The target is a protein from Leifsonia annotated as an antitoxin of the Xre/MbcA/ParS type, carrying a toxin-binding domain; the chain used here may be only one domain of it. The binder is a nanobody, a single antibody domain that reaches its target mainly through three loops, CDR1, CDR2 and CDR3. All the structures and binding effects described here were computed, and only experiments could confirm them.

Target sequence: MAPRGKDKEVIWLAQCLLDGIGASLLSRLAGTESPLGAYVWPEWGDPGPDAAEAARVRVAYDVWKMLAPRRGDDWVVEWLMTPNPVVGRRPADAIAADDFAGVLQAAQFVRDGDALDDPDEDEEYEEEL

Starting nanobody sequence: QVQLVESGGGLVQPGGSLRLSCVDSRSDFSDSTANWYRQAPGKERELVAALFVRGDTVYADSVKGRFTISRDNAKNTVYLQMRDLKPEDTAVYYCNLRERGSPEYGPWGQGTQVTVSS

A model of the two together, with the target as the first chain:
């Protein structure tokens, strides 16, 4: 695994998720045994996320970024913790199991529905991210 | 530029209590993660406690059960209530606030000294 500090993007994504979805949920979906590690990876001597943890954080961030701007953080937290028929289980648990495709598809369905509710006048100034 | 002012430090005996305050005198932070760090002489700065935007808290193992982080949004103030203080808690304590959506923390302030000695 890359040394701590070399993948600062993933650590930053995790810190954004701490703000958005909270520490307990982030720890759950990342699959970390140390909630402290998931919360403050670089500051307490934690070796940082391994490749599997990094992938889970990236997917969770993509989902959060996809849904939270229109739905709000509380809604996204509830969505991640609610069994979802497209996913077959809680999206948070699917992410923790490295089962990403259904989660991303389910999130896409929500975003596509949101776009239909607010179609052309919200050709927003969305910048490529 | 954000300026943070820490206060409330001092000299106390082991077993004593102090409450630290952190005020942002230059802006109104309503949606930020609050952190308390400390740095003992010759050691690296370490995170002591964090209060996240959604209300979760995290504490270093060495202070769990003795320290409590809290905030008063009406006063733009973050607190660290320290109880049952021990000599190993001696350090300069720093507050740091990260605004939602910001990738970085602002500059460190001067901190407030806590000295626990008989």
């Amino acid at each position: 695994m890359a040394p701590r500090g070399k993948d600062k993007e993933v650590i930053w994504l995790a810190q954004c998720l701490l703000d958005g979805i909270g520490a307990s949920l982030l720890s759950r979906l990342a699959g970390t045994e140390s909630p402290l590690g998931a919360y403050v990876w670089p500051e307490w001597g934690d070796p940082g996320p391994d490749a599997a943890e990094a992938a889970r954080v990236r997917v969770a961030y993509d989902v959060w970024k996809m849904l939270a701007p229109r739905r709000g953080d509380d809604w996204v937290v509830e969505w991640l913790m609610t069994p979802n028929p497209v996913v077959g289980r809680r999206p948070a648990d699917a992410i923790a199991a490295d089962d990403f495709a259904g989660v991303l598809q389910a999130a896409q369905f929500v975003r596509d529905g949101d776009a239909l509710d607010d179609p052309d006048e919200d050709e927003e100034y969305e910048e490529e991210l | 530029q954000v300026q943070l002012v820490e206060s409330g430090g001092g000299l106390v005996q082991p077993g004593g209590s102090l409450r630290l305050s952190c005020v942002d005198s230059r802006s109104d932070f309503s949606d930020s993660t609050a952190n308390w760090y400390r740095q003992a002489p010759g050691k690296e700065r370490e995170l002591v406690a964090a209060l996240f935007v959604r209300g979760d808290t995290v504490y270093a193992d060495s202070v769990k059960g003795r320290f409590t982080i809290s905030r008063d949004n009406a006063k733009n103030t973050v607190y660290l209530q320290m109880r049952d203080l021990k000599p190993e808690d001696t350090a300069v304590y720093y507050c740091n606030l990260r605004e939602r959506g910001s990738p970085e923390y602002g500059p460190w302030g001067q901190g407030t000294q806590v000295t626990v000695s008989s």

Residues are numbered sequentially along each chain, not by an antibody scheme. The site on the target is mostly helical: W12, Q15, L18, D19, G20, I21, A23 and S24 along one stretch, with D73, D74 and V77 from another. G22, L36 and W44 add loop surface. The patch thus mixes greasy and aromatic side chains with three acidic ones.

In the starting model, the binder's CDR2 did much of the work. F52 lay against L18, V53 against D19, and R54 reached G20 and D74, while D56 bonded to the backbone of A23. From CDR3, R98 paired with D19, R100 with D73, and P103 rested on W12. T33 in CDR1 bonded to D19, and the framework residues L47 and A60, with V58 of CDR2, covered W44.

## Candidate 1: positions 52 and 98

Two mutations came together: F to V at position 52 in CDR2 and R to L at position 98 in CDR3. In the parent, here the starting design, F52 packed on the target's L18, while R98 formed a salt bridge with D19 and a hydrogen bond to the backbone of Q15. The binder with both changes was predicted to be looser than the parent, which was kept. Neither new side chain could be placed reliably, so their contacts are unknown. Leucine cannot pair with an acid, and valine offers less surface than phenylalanine; either loss could have contributed, and the pair does not separate them.

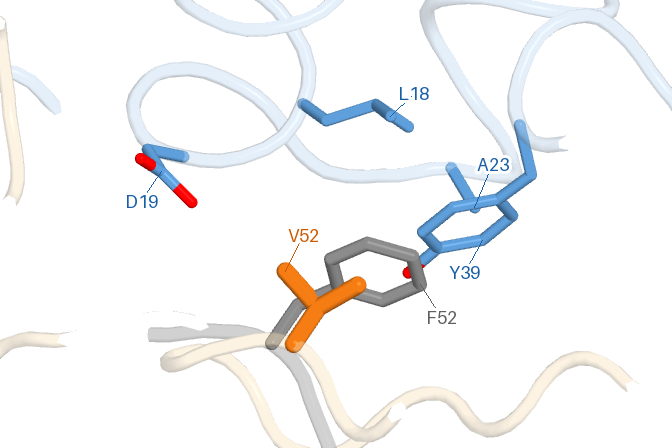
The F to V mutation at position 52, with the target's L18, D19, A23 and Y39; the old side chain is gray, the new one orange and the target's residues blue. The close-ups each come from a single predicted structure, whose polar contacts are dashed; the text follows the consensus of the predictions, so the two can differ.

## Candidate 2: positions 59 and 98

This candidate combined Y to V at position 59, late in CDR2, with R to H at position 98. Y59 had only grazed the target's W44, whereas R98 held D19 and the backbone of Q15. Predicted affinity for the target was lower than the parent's, and the parent stayed. The model gave no dependable position for V59 or H98. Histidine is often uncharged near neutral pH, so a weakened attraction to D19 is a plausible cause, though the change at position 59 may also have mattered.

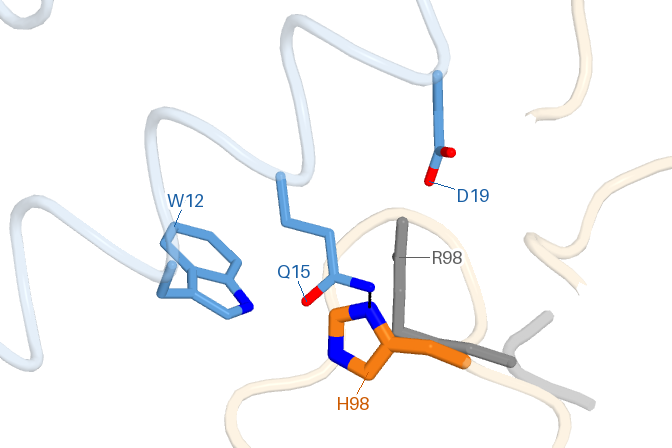
The R to H mutation at position 98, with the target's W12, Q15 and D19.

## Candidate 3: position 54

Here a single mutation, R to S at position 54, fell in the middle of CDR2. R54 was among the busiest residues of the parent: it packed on the target's D19, G20 and I21, bonded to the backbone of G20 and formed a salt bridge with D74. With serine there, the binder was predicted to hold the target less firmly, and the mutation was dropped. S54 had no trustworthy placement. Serine is short and uncharged, so it probably could not replace the arginine's reach or its pairing with D74.

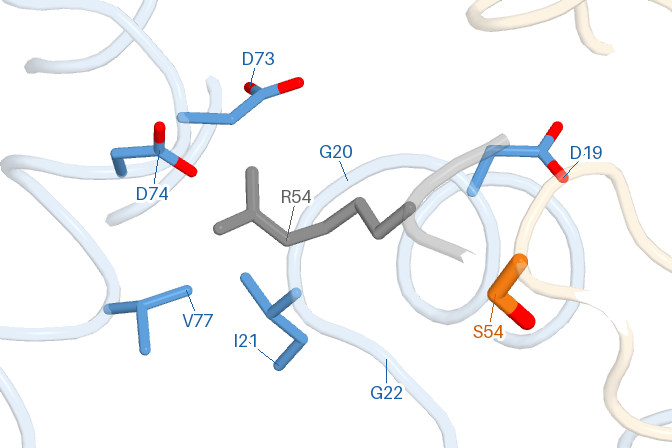
The R to S mutation at position 54, with the target's D19, G20, I21, G22, D73, D74 and V77.

## Candidate 4: position 54

The same arginine was next replaced by an acid, R to D at position 54. The contacts at stake were again the packing on D19, G20 and I21, the bond to the backbone of G20 and the salt bridge with D74. The complex was modelled as looser than the parent's, so the parent was unchanged. The new side chain's position was again uncertain. An aspartate would bring negative charge towards D19, D73 and D74, and repulsion is the likely problem.

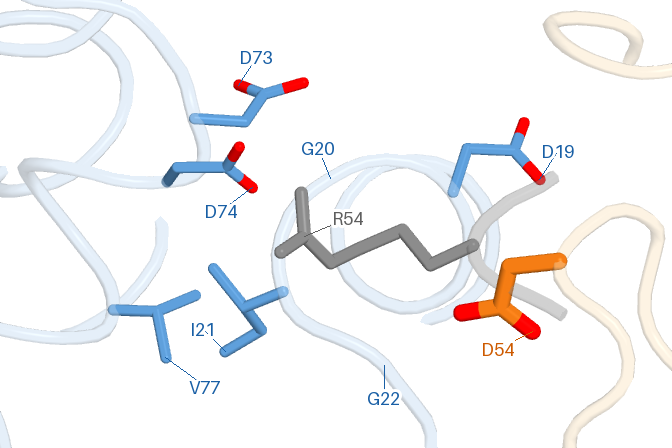
The R to D mutation at position 54, with the target's D19, G20, I21, G22, D73, D74 and V77.

## Candidate 5: positions 53 and 102

Two mutations were made together: V to I at position 53 in CDR2, and S to F at position 102 in CDR3. V53 packed on the target's D19, while S102 had no steady contact. The pair was expected to strengthen the complex, and both mutations were carried forward into a new parent. I53 still packed on D19, and F102 lightly touched W12.

The binder also shifted on its target. F52 gained packing on A23, D56 a bond to the backbone of S24, and R100 packing on D19; T33 lost its bond to D19, and V58 and A60 their packing on W44. Isoleucine's larger greasy surface may have helped, but the predicted gain belongs to the pair.

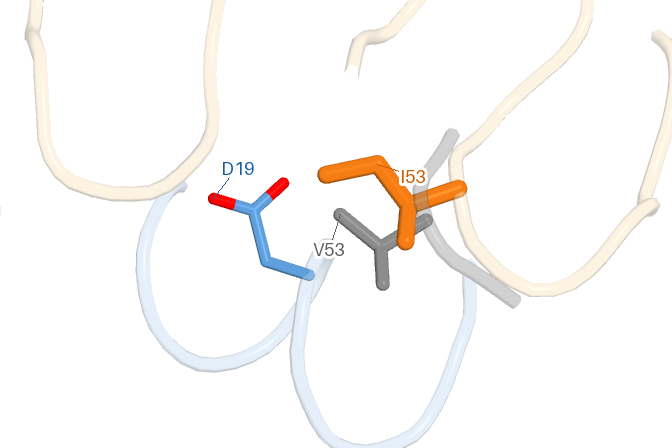
The V to I mutation at position 53, with the target's D19.

## Candidate 6: position 56

The mutation was D to P at position 56, towards the end of CDR2. In the new parent, D56 packed on the target's G22 and A23 and bonded to the backbone of A23 and S24. The proline version was predicted to bind less tightly than the parent and was not kept. No reliable pose was found for P56. Proline's side chain cannot form hydrogen bonds, so the loss of those two backbone bonds is a reasonable explanation.

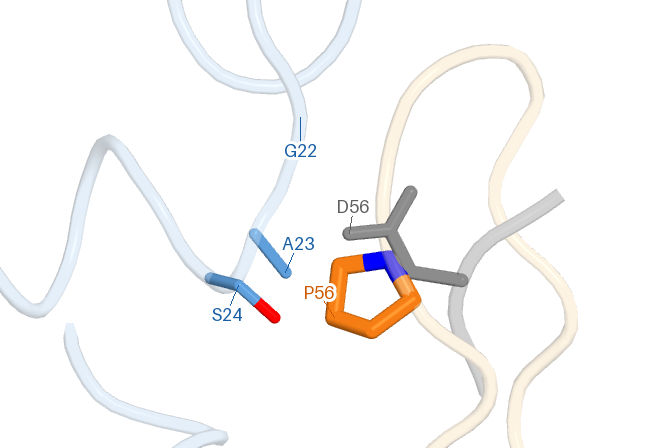
The D to P mutation at position 56, laid onto the earlier design's pose, with the target's G22, A23 and S24.

## Candidate 7: position 102

F to Q at position 102 exchanged the recently introduced aromatic ring for a polar side chain. F102 had made only light contact with the target's W12. Predicted affinity was similar to the parent's, so F102 stayed. Q102 touched W12 just as lightly, while D56 lost its bond to the backbone of S24. The ring at position 102 seems not to have been essential, perhaps because its contact was slight from the outset.

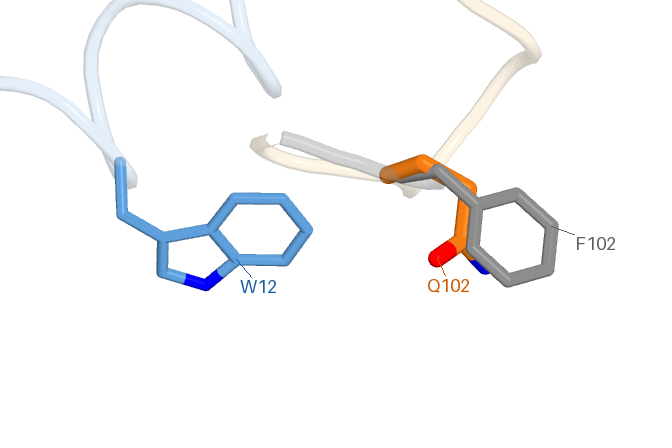
The F to Q mutation at position 102, with the target's W12.

## Candidate 8: positions 98 and 101

R to H at position 98 returned, this time with G to I at position 101, also in CDR3. R98 formed a salt bridge with the target's D19, and G101 lightly touched W12 and D19. With both mutations, the binder was predicted to hold the target far less firmly, and the parent stood. Neither H98 nor I101 settled into a credible position. Weaker charge pairing with D19 may have contributed, as may the bulk of isoleucine where glycine had been, but the two effects cannot be told apart.

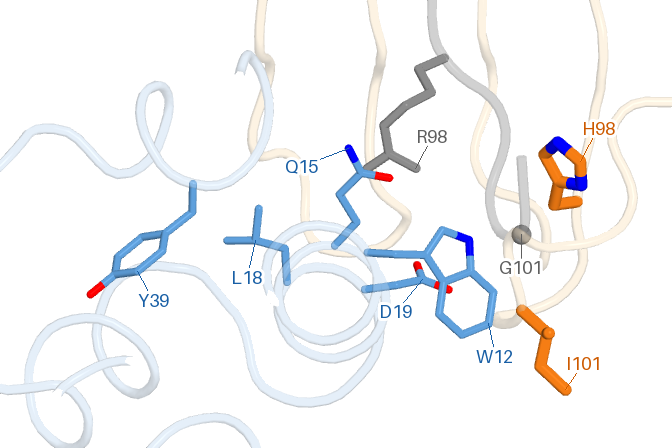
The G to I mutation at position 101 and the R to H mutation at position 98, with the target's W12, Q15, L18, D19 and Y39.

## Candidate 9: position 54

R to Y at position 54 put an aromatic residue in place of the CDR2 arginine. In this parent, R54 bonded to the backbone of the target's G20, packed on G20, I21 and G22, and kept its salt bridge with D74. The resulting complex was modelled as much looser than the parent's, and the mutation was discarded. Y54 could not be positioned with confidence. Tyrosine is large and can form hydrogen bonds, but it has no positive charge to offer D74, which probably counted against it.

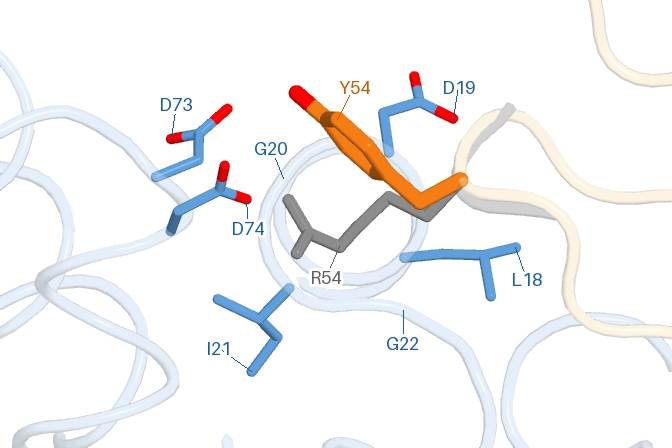
The R to Y mutation at position 54, laid onto the earlier design's pose, with the target's L18, D19, G20, I21, G22, D73 and D74.

## Candidate 10: position 101

G to N at position 101 was now tested alone. G101 had lightly touched the target's W12 and D19. The mutation was expected to leave the strength of the complex about where it was, and the parent was retained. N101 touched only D19, and the binder moved: F52 lost its packing on A23, D56 its bond to the backbone of S24, and R100 its packing on D19. Losses like these might have been expected to lower the predicted affinity, so the contacts do not explain the even result.

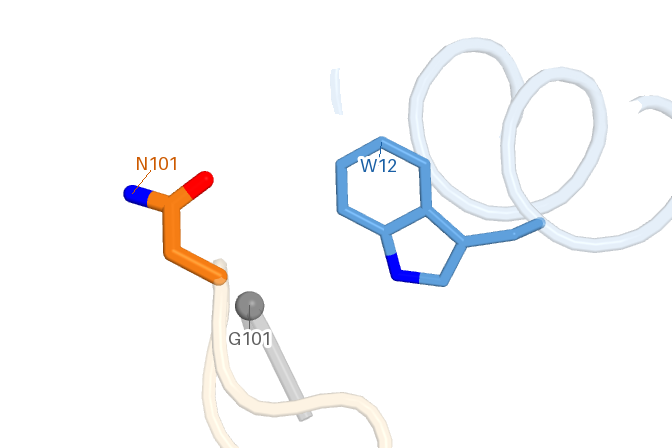
The G to N mutation at position 101, with the target's W12.

## Candidate 11: position 98

R to K at position 98 changed the side chain but kept its positive charge. R98 was paired with the target's D19 through a salt bridge. The lysine version was predicted to bind about as tightly as the parent, which was left as it was. K98 was modelled lightly touching Q15 rather than pairing with D19, and D56 no longer packed on G22. Positive charge near the acidic D19 may have been enough to preserve the predicted affinity, although the modelled contacts do not show it directly.

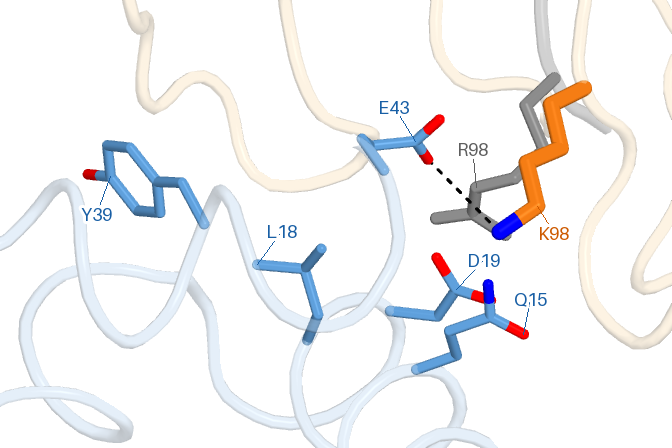
The R to K mutation at position 98, with the target's Q15, L18, D19, Y39 and E43.

## Candidate 12: position 56

D to E at position 56 lengthened the acidic side chain by one carbon. D56 packed on the target's G22 and A23 and bonded to the backbone of A23 and S24. Predicted affinity was higher than the parent's, and E56 was carried forward. The listed contacts were the same as before, so they do not account for the gain. The longer side chain may simply have suited the same interactions better.

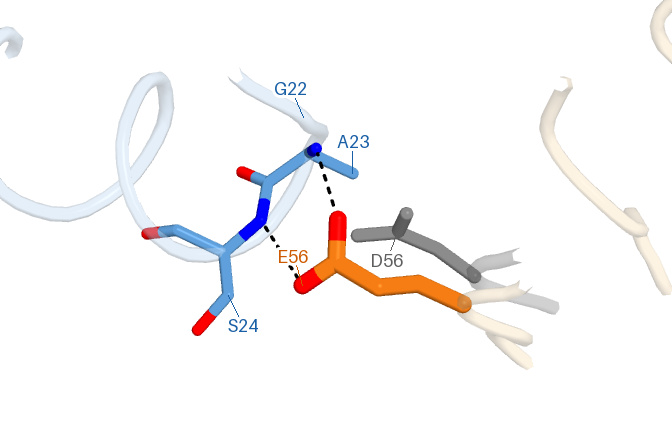
The D to E mutation at position 56, with the target's G22, A23 and S24.

## Candidate 13: position 54

R to F at position 54 put a purely greasy ring in the arginine's place. R54 was bonded to the backbone of the target's G20, packed on I21 and paired with D74. With phenylalanine, the binder was predicted to grip the target far less firmly, and R54 remained. F54 had no dependable pose. A ring could in principle pack near I21, but it could not form the salt bridge with D74 or the hydrogen bond to G20, and that loss probably dominated.

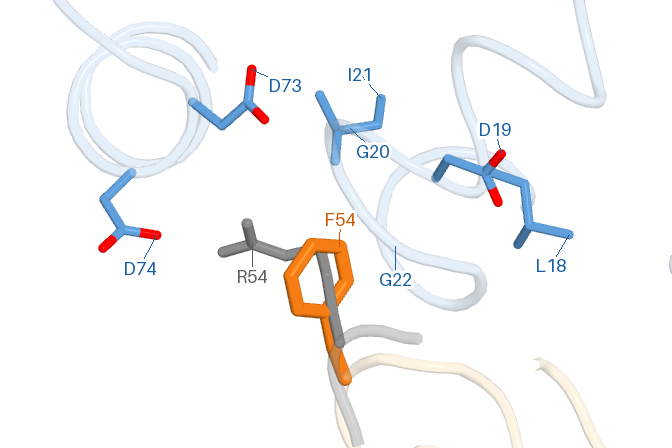
The R to F mutation at position 54, with the target's L18, D19, G20, I21, G22, D73 and D74.

## Candidate 14: position 33

T to N at position 33 moved attention to CDR1. In the current parent, T33 did no more than graze the target's D19. The complex was modelled as tighter than the parent's, and N33 was carried forward. N33 formed a hydrogen bond to D19, a contact the threonine had lost when the binder shifted earlier. Asparagine's longer, polar side chain is well suited to an acidic partner, which probably explains the predicted improvement.

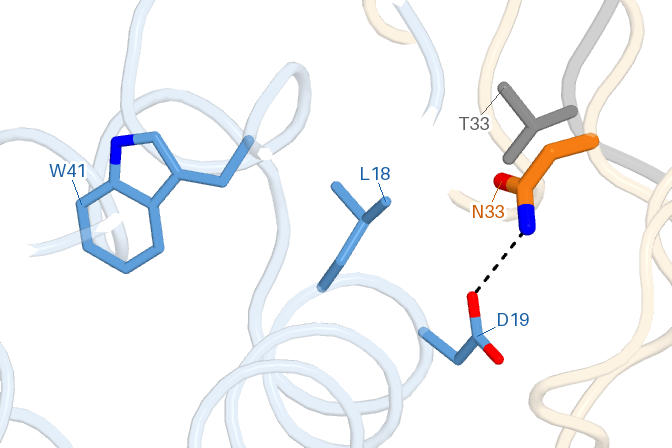
The T to N mutation at position 33, with the target's L18, D19 and W41.

## Candidate 15: positions 53 and 98

This candidate paired I to V at position 53, restoring the original residue, with R to N at position 98. I53 packed on the target's D19, and R98 formed its salt bridge with the same residue. Together the mutations were expected to weaken the complex severely, and the parent was kept. Neither V53 nor N98 had a reliable position. Asparagine is uncharged and cannot form a salt bridge with D19, a likely factor, though the share due to valine is unknown.

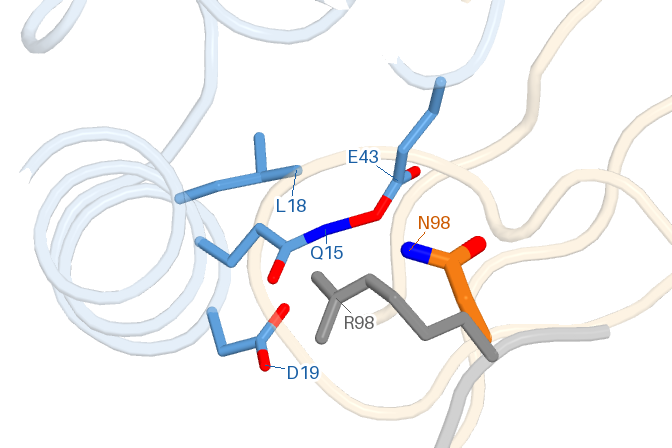
The R to N mutation at position 98, laid onto the earlier design's pose, with the target's Q15, L18, D19 and E43.

## The final design

The overall best was the parent left after candidate 14, which carries four mutations relative to the start: T to N at position 33, V to I at 53, D to E at 56 and S to F at 102. It was predicted to bind far more tightly than the starting design, with moderate confidence in its modelled interface.

Final nanobody sequence: QVQLVESGGGLVQPGGSLRLSCVDSRSDFSDSNANWYRQAPGKERELVAALFIRGETVYADSVKGRFTISRDNAKNTVYLQMRDLKPEDTAVYYCNLRERGFPEYGPWGQGTQVTVSS

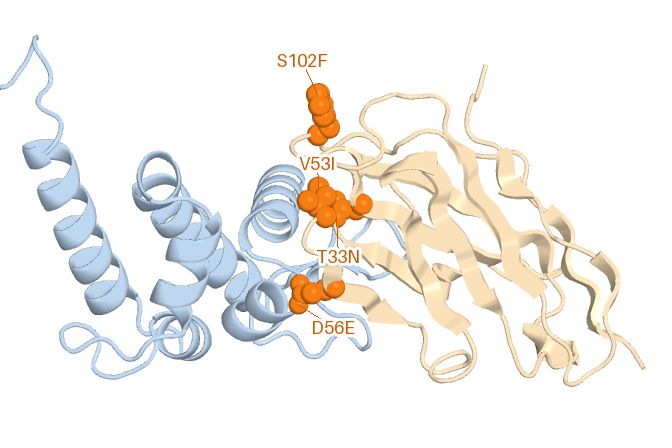
The whole final complex, with the target in pale blue, the binder in pale orange and the side chains that differ from the start shown as orange spheres.

## What this target wants from a binder

The predictions favor a binder that answers the target's acidic residues with positive charge and reaches the exposed backbone with well-placed polar groups. Position 54 is the clearest case. Its arginine pairs with D74 and bonds to the backbone of G20, and serine, aspartate, tyrosine and phenylalanine were all predicted to be worse, the two aromatics by a wide margin. Neither size nor greasiness seems to replace the charge.

Position 98, facing D19, also appears to want a positive side chain. Lysine was level with arginine, while leucine, histidine and asparagine appeared only in losing candidates. Each of those carried a second mutation, so that lesson is less certain.

At position 56 the predictions favor an acidic side chain that can bond to the backbone of A23 and S24, with glutamate ahead of aspartate and proline best avoided. At position 33, asparagine is preferred to threonine, apparently for its hydrogen bond to D19.

Position 53 suits a greasy residue packed on D19. Isoleucine is the working choice, but it was never tested apart from a partner mutation. F52, which packs on L18 and A23, is sensibly kept, although its one replacement was also paired. Position 102 looks tolerant, since phenylalanine and glutamine came out level. Position 101 accepted asparagine, while isoleucine there remains doubtful because it was tried only alongside a change at 98.

In short, the predictions favor keeping the arginine at 54 and positive charge at 98, using N33 and E56 for polar contacts, and keeping greasy packing at 52 and 53. What they most clearly advise against is removing the charge at position 54.